Nanobody mutations against a nuclear transport factor 2 family protein

The site on this nuclear transport factor 2 family protein from Pseudomonadota posed a mixed chemical problem. Aliphatic and aromatic side chains, which cost little to desolvate, lay among arginines and glutamates, which are expensive to bury without a partner. A nanobody had to accommodate both.

Target sequence: MSSLRAFAFVALLALSSGLQPALAAQNDPKDVAAIREVVEAFRTSIIKKDKATFVTLFVSDNPAHVTWQLVDDDARVARLKTFVPEVRRVVRWPENNFLTMIDRITAVGSESIEEVFRDPVIDTDGEIASVNFNYSLLVNGKEEHWGREMWHLVRSDDGWKIISVIWSQRDPVPQ

Starting nanobody: QVQLQESGGGLVQPGGSLRLSCAASGTPLTYKVMGWYRQAPGKERELVASIYPTEGTNYAESVEGRFTISRDNVKNTLYLQMNSLKPEDTAMYYCRDLTTGSWGQGTQVTVSS

Backbone model:
Amino acid sequence: MSSLRAFAFVALLALSSGLQPALAAQNDPKDVAAIREVVEAFRTSIIKKDKATFVTLFVSDNPAHVTWQLVDDDARVARLKTFVPEVRRVVRWPENNFLTMIDRITAVGSESIEEVFRDPVIDTDGEIASVNFNYSLLVNGKEEHWGREMWHLVRSDDGWKIISVIWSQRDPVPQ
Amino acid sequence: QVQLQESGGGLVQPGGSLRLSCAASGTPLTYKVMGWYRQAPGKERELVASIYPTEGTNYAESVEGRFTISRDNVKNTLYLQMNSLKPEDTAMYYCRDLTTGSWGQGTQVTVSS
């Protein structure tokens, strides 16, 4: 009776291990490395105010083809409503897209702008991908807001391209 | 700490124009929600215009079509273009960082014949 339980336990572990090889193409190191290069180029093009490089990271230079959407958290919305009563968690402004974002950054003079990525998680089957991370936006080294950011990418004939960016925005934690 | 300094106020005849400026130092305005407020004698401060980092704008009904809020990220300066001024536009005008609540010192606008 005790030996049957031991064999069942070992058989379940072996079956679990045997079912994993079907996903071996998932997170192929070459795909992960190529996507990590897109992440790095996104990060550095903001620091360098490099519009030309930044635009190449997206599936198209037409902003209608790329999702670009923020959401403010409950606390930030409540605070902003004390000044601007009509503020919403999600607002769809046509002029809020990746092109206008990089244009605002390139227009900033000598002040530094940096997005800090914390522990990005890449998931891919070699055809599509996601990248998920906690972020902070730093302006002259000071946190402006922070949150979670999520990307979707597709592998095009010209490499991995971003098709969607969404993120949450939270006020800095008081010190 | 952000410092906000308004300028460009003055005395103007009805139907005239003024452009107010708000110079910011200590932080870029690029990621701030910014606003112009005014306070007429004996009245509370009222929001007349606001602008988001995404360039979305809102206006009080009393100034819609006459006032334009804008921002120059290179100069780190907020503007209020005021056209077709009326005596009831007479007030102290303040810029405000609506992200933090910080106020400028104010600039006087007087519309009088």

All structures and binding changes here were computational predictions, not observations. Numbering ran sequentially along each chain, not by an antibody scheme. Mutations were always in the binder, and the residues they touched were the target's. Each mutant was made from, and compared with, the best design so far, the incumbent.

The first mutant was Y31F in CDR1, where tyrosine lay against target I113, L137, V139 and E144. It was predicted to bind more tightly and became the incumbent. Phenylalanine kept those neighbors and added I105. This largely hydrophobic patch probably suited a ring without a hydroxyl.

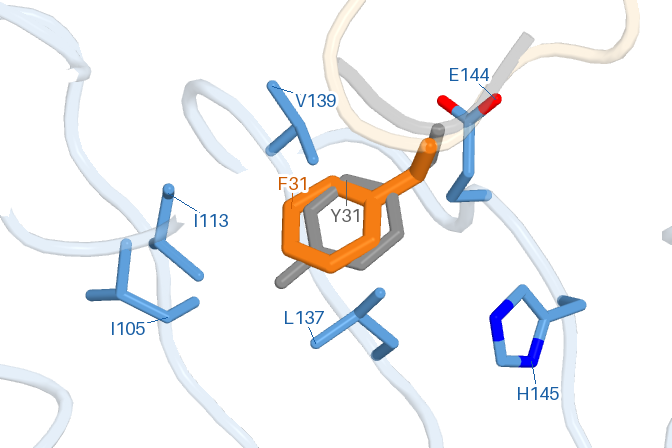
Y31F beside target I105, I113, L137, V139 and E144, with the old side chain gray, the new one orange and target residues blue. The close-ups each come from a single predicted structure, whose polar contacts are dashed; the description keeps to bonds found in a majority of the models.

G26A/F31Y/S50A/E55D restored the tyrosine on that patch and changed residues that only grazed target N140, V84 and R104, respectively. Predicted binding got far worse. No reliable pose emerged, and since the starting design had docked with tyrosine, that reversion alone seemed an insufficient explanation.

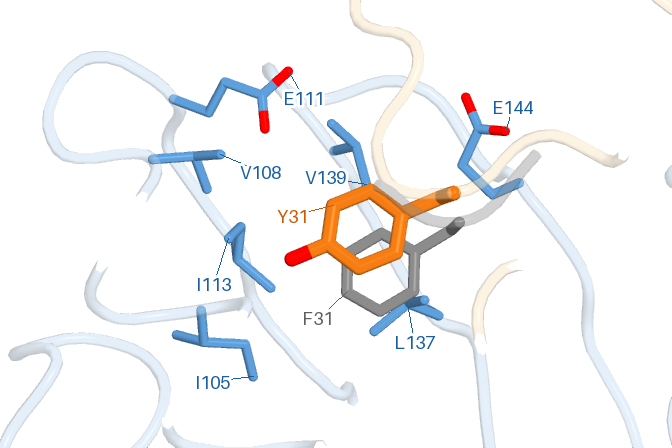
F31Y with target I105, I113, L137, V139 and E144.

T54K replaced a CDR2 threonine resting on target W93 and N96. In the model, this looked like a large step backward. The binder could not be placed with confidence, perhaps because lysine was too long there or brought positive charge near target R104.

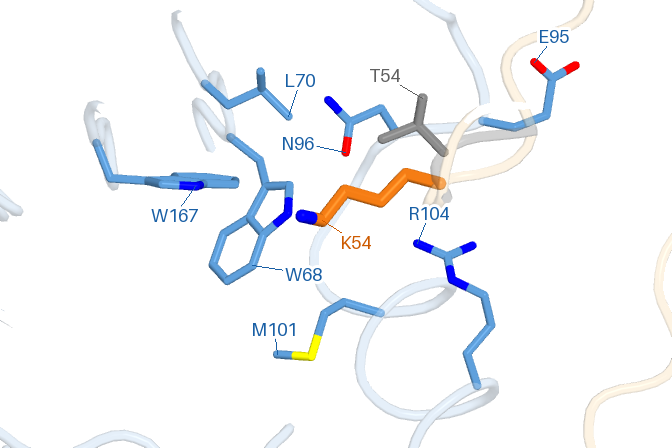
T54K with target L70, E95, N96 and R104.

F31L exchanged the ring lying on target I105, I113, L137, V139 and E144 for a branched chain. The binder was predicted to hold far less tightly. Its pose became uncertain, suggesting that hydrophobicity was not enough and the patch needed a broad aromatic surface.

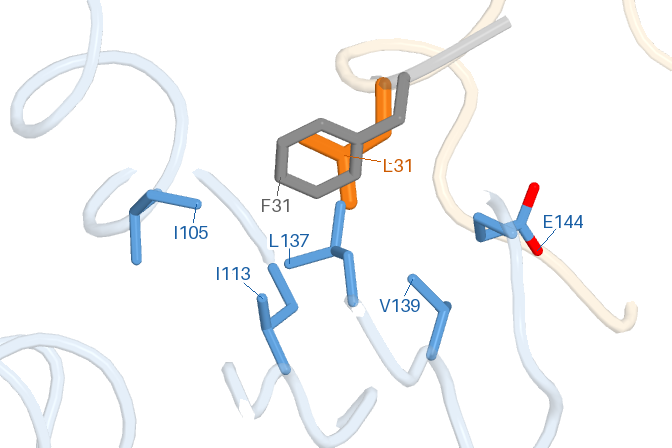
F31L with target I105, I113, L137 and V139.

V33D altered a CDR1 valine that touched target L80. Predicted binding improved, and the mutation was carried forward. Aspartate formed salt bridges with target R76 and R79, which likely outweighed some lost packing, including that of binder F31 on target I105.

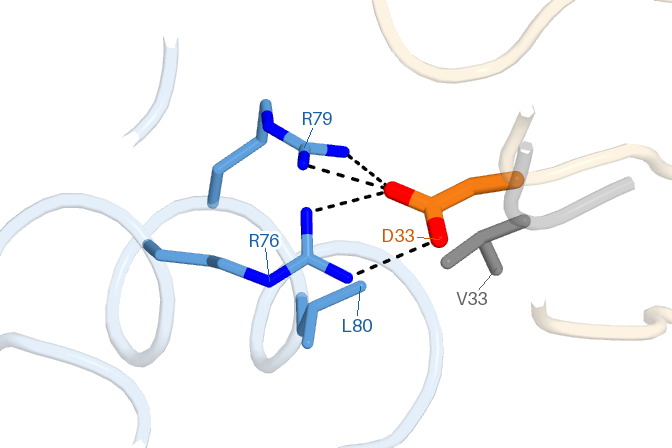
V33D with target R76, R79 and L80.

F31V/D33E/L98P/T99R changed the ring and the salt-bridging aspartate, plus CDR3 residues that packed against target F83 and brushed R79, respectively. The computed result was a major setback. No dependable complex was found. Losing the ring was a plausible cause, though the mutations could not be separated.

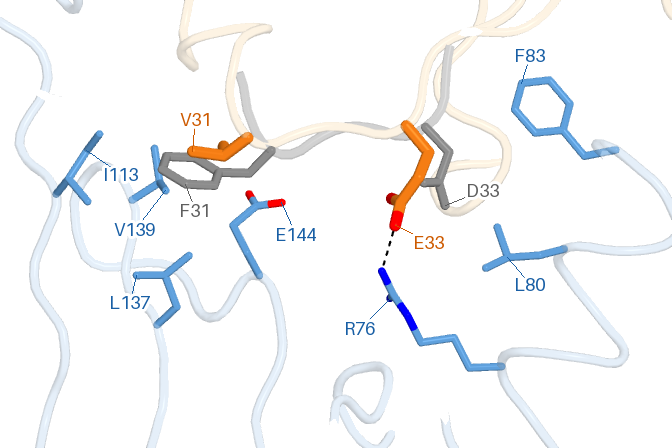
F31V/D33E with target R76, L80, I113, L137 and V139.

D33A/E55Q removed the acid paired with target R76 and R79 and another lying against R104. Binding was predicted to weaken. Alanine only skimmed target L80, and glutamine hardly reached W93. The missing salt bridges probably mattered, although E55Q may have contributed.

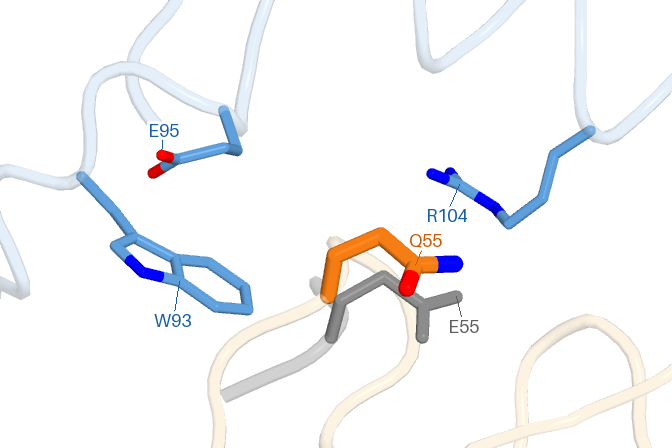
E55Q with target W93, E95 and R104.

T30D/D33L replaced a threonine lying on target R104 and V108, along with the aspartate at the arginine pair. Modelled binding fell sharply. With no trustworthy pose, I could only infer that leucine left the arginines unpartnered, or that the new charge sat badly beside target V108.

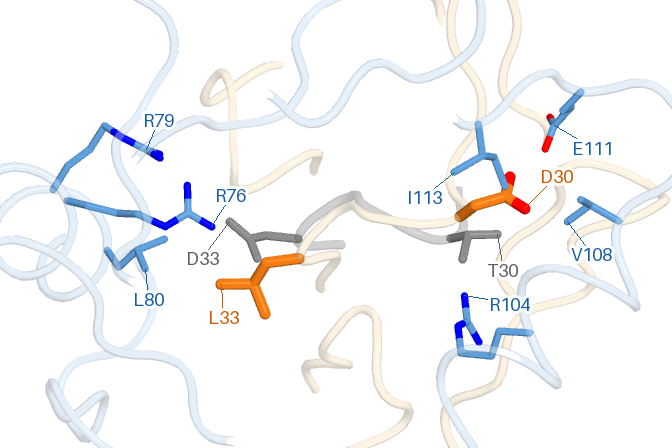
T30D/D33L with target R76, R79, R104 and V108.

L29I/K32R changed a leucine with no lasting target contact and a lysine salt-bridged to target E144. The prediction was an improvement, and both were kept. Isoleucine also stayed off the target, while arginine preserved the bridge. Better pairing geometry or loop shape was possible, but the contacts did not explain the gain.

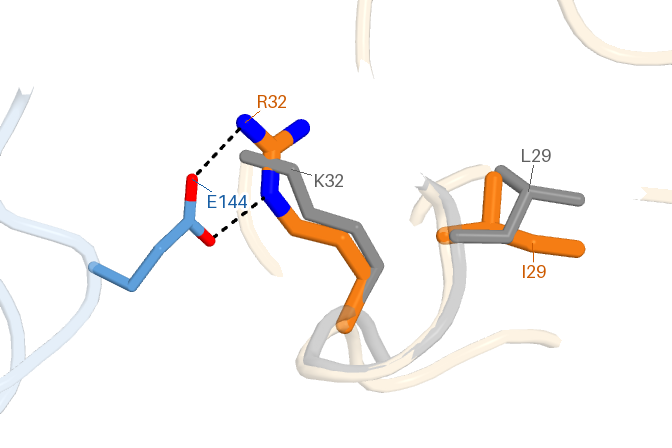
L29I/K32R with target E144.

F31S/R32K/D33Y/P53N altered the ring on the hydrophobic patch, the partners of target E144 and of R76 and R79, and a proline hydrogen-bonded through backbone to R104. Binding was expected to be much weaker. The model settled on no clear arrangement, plausibly because ring packing and the acid's charge pairing went together.

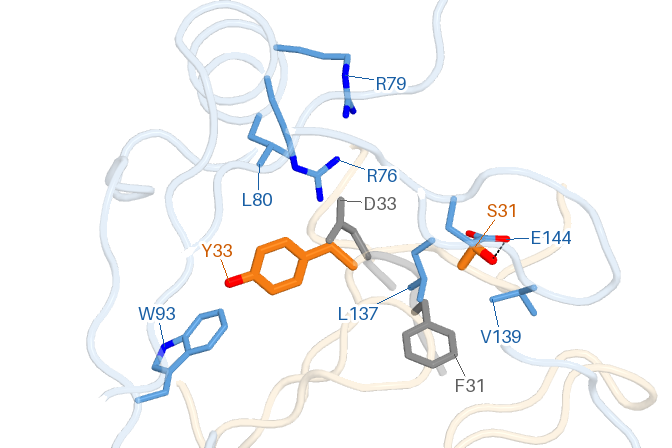
F31S/D33Y with target R76, R79, L137 and V139.

D33K reversed the charge facing target R76 and R79. Predicted binding became far worse. Lysine made no salt bridges and merely grazed target V87, while other contacts rearranged. Repulsion from the arginines was the likely reason, reinforcing the case for an acid here.

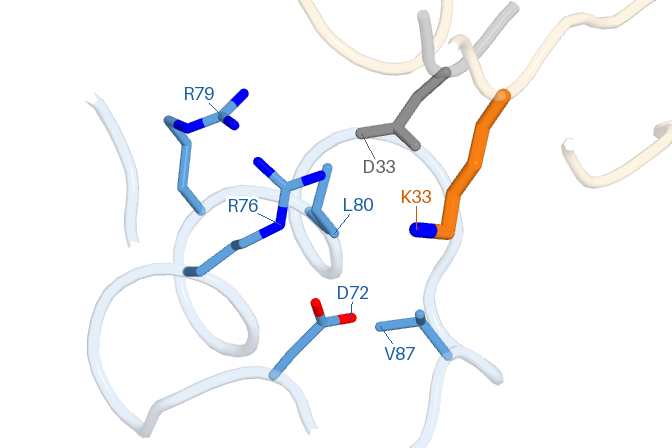
D33K with target R76, R79 and V87.

P28V replaced a CDR1 proline sitting on target E111 and V139. This looked like a step forward in the model and became the incumbent. Valine retained both contacts and reached V108, probably covering more of the hydrophobic edge, even though binder R71 now lay near the like charge of target R104.

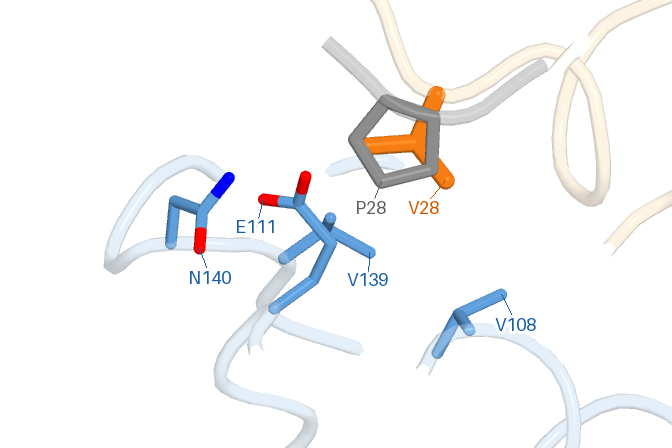
P28V with target V108, E111 and V139.

T30A/Y52L/E55G/G56E came next. The threonine had packed on target R104 and V108, and the tyrosine had brushed L80 and V84. The glutamate had touched E95 and salt-bridged R104, while the glycine scarcely met W93. The mutant was predicted to bind more tightly, and the whole set was carried forward. Binder A30 made a backbone hydrogen bond to target R104, L52 nestled against L80, F83 and V84, and E56 lay on W93. Binder D33 and S50 also engaged target F83. Closer packing around this helix end may have repaid the salt bridge lost with G55, but no single mutation could be credited.

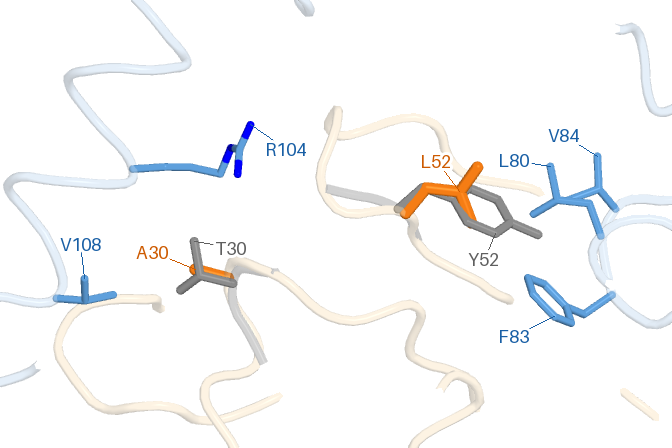
T30A/Y52L with target L80, F83, V84, R104 and V108.

S50D changed a CDR2 serine that touched target F83 and hydrogen-bonded to its backbone. Computed binding declined. Aspartate lay on target V84 without that bond, and binder D33 and L52 lost their packing on F83. A carboxylate probably could not replace the hydroxyl as a donor.

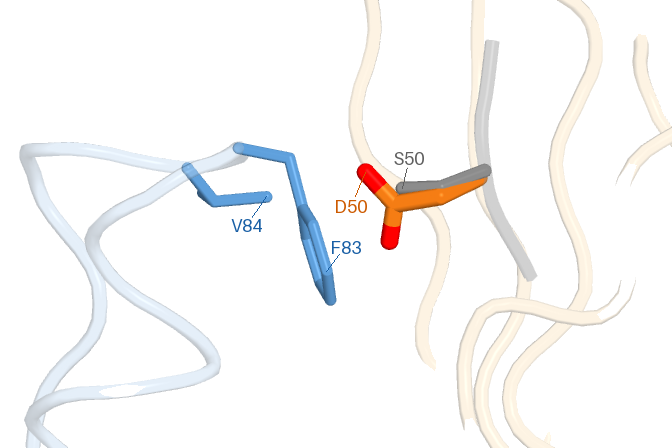
S50D with target F83 and V84.

N58I replaced an asparagine resting on target V84 and P85. The model marked it as a step backward. Isoleucine kept only V84, and binder S50 lost its hold on target F83. The branched side chain may have nudged CDR2 out of position despite being more hydrophobic.

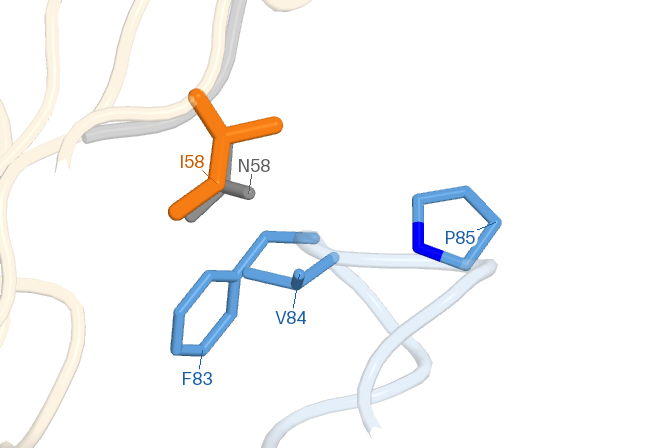
N58I with target F83, V84 and P85.

F31T/L52V/T54I/Y59K altered the ring on target V108, I113, L137 and V139, the leucine on L80, F83 and V84, the threonine on N96, and a tyrosine grazing P85. The binder was predicted to bind far less tightly. Its T31 kept only target V139 and hydrogen-bonded to E144, V52 and K59 made no steady contact, and I54 added W93. Shrinking side chains on both hydrophobic patches probably cost more than the new contacts returned.

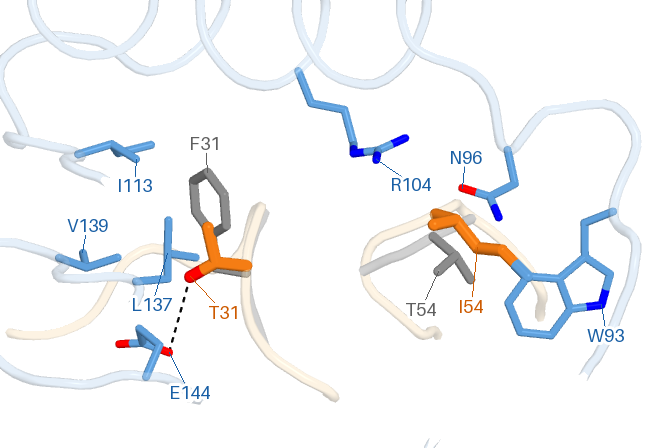
F31T/T54I with target W93, N96, V139 and E144.

S50G removed the serine side chain at target F83. Predicted binding got worse. Glycine made no lasting contact, and binder L52 slipped off target V84. Together with S50D, this suggested that the small hydroxyl helped seat CDR2.

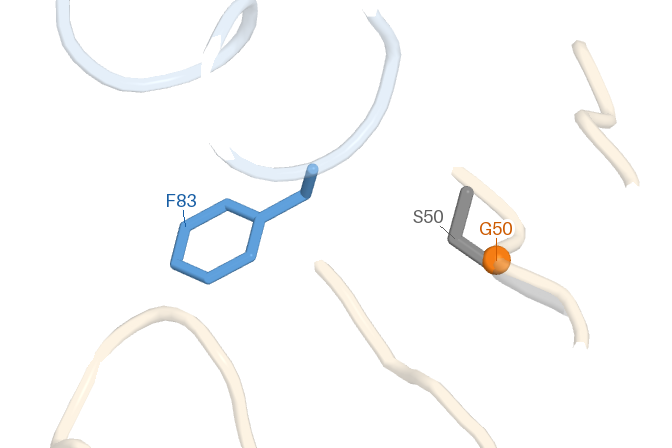
S50G with target F83.

The best design overall carried P28V/L29I/T30A/Y31F/K32R/V33D/Y52L/E55G/G56E. It was predicted to bind far better than the start, with a confidently modelled interface.

Final nanobody: QVQLQESGGGLVQPGGSLRLSCAASGTVIAFRDMGWYRQAPGKERELVASILPTGETNYAESVEGRFTISRDNVKNTLYLQMNSLKPEDTAMYYCRDLTTGSWGQGTQVTVSS

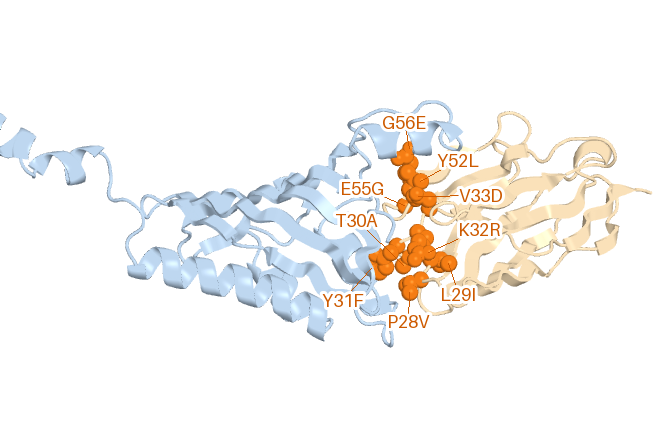
The final complex, with the target pale blue, the binder pale orange and side chains that differ from the start as orange spheres.

The predictions favored a binder that covered both hydrophobic patches and answered the neighboring charges. Target V108, I113, L137 and V139 were best served by phenylalanine at binder position 31, with valine at 28 alongside. Target R76 and R79 called for aspartate at 33, while E144 paired with a basic residue at 32. Around target L80, F83 and V84, the favored arrangement had serine at 50, leucine at 52 and asparagine at 58, with binder L47 and L98 also on F83. Support for R32 and L52 came only from combined mutations. The predictions argued against smaller, nonaromatic residues at 31, loss or reversal of the charge at 33, lysine at 54, aspartate or glycine at 50, and isoleucine at 58.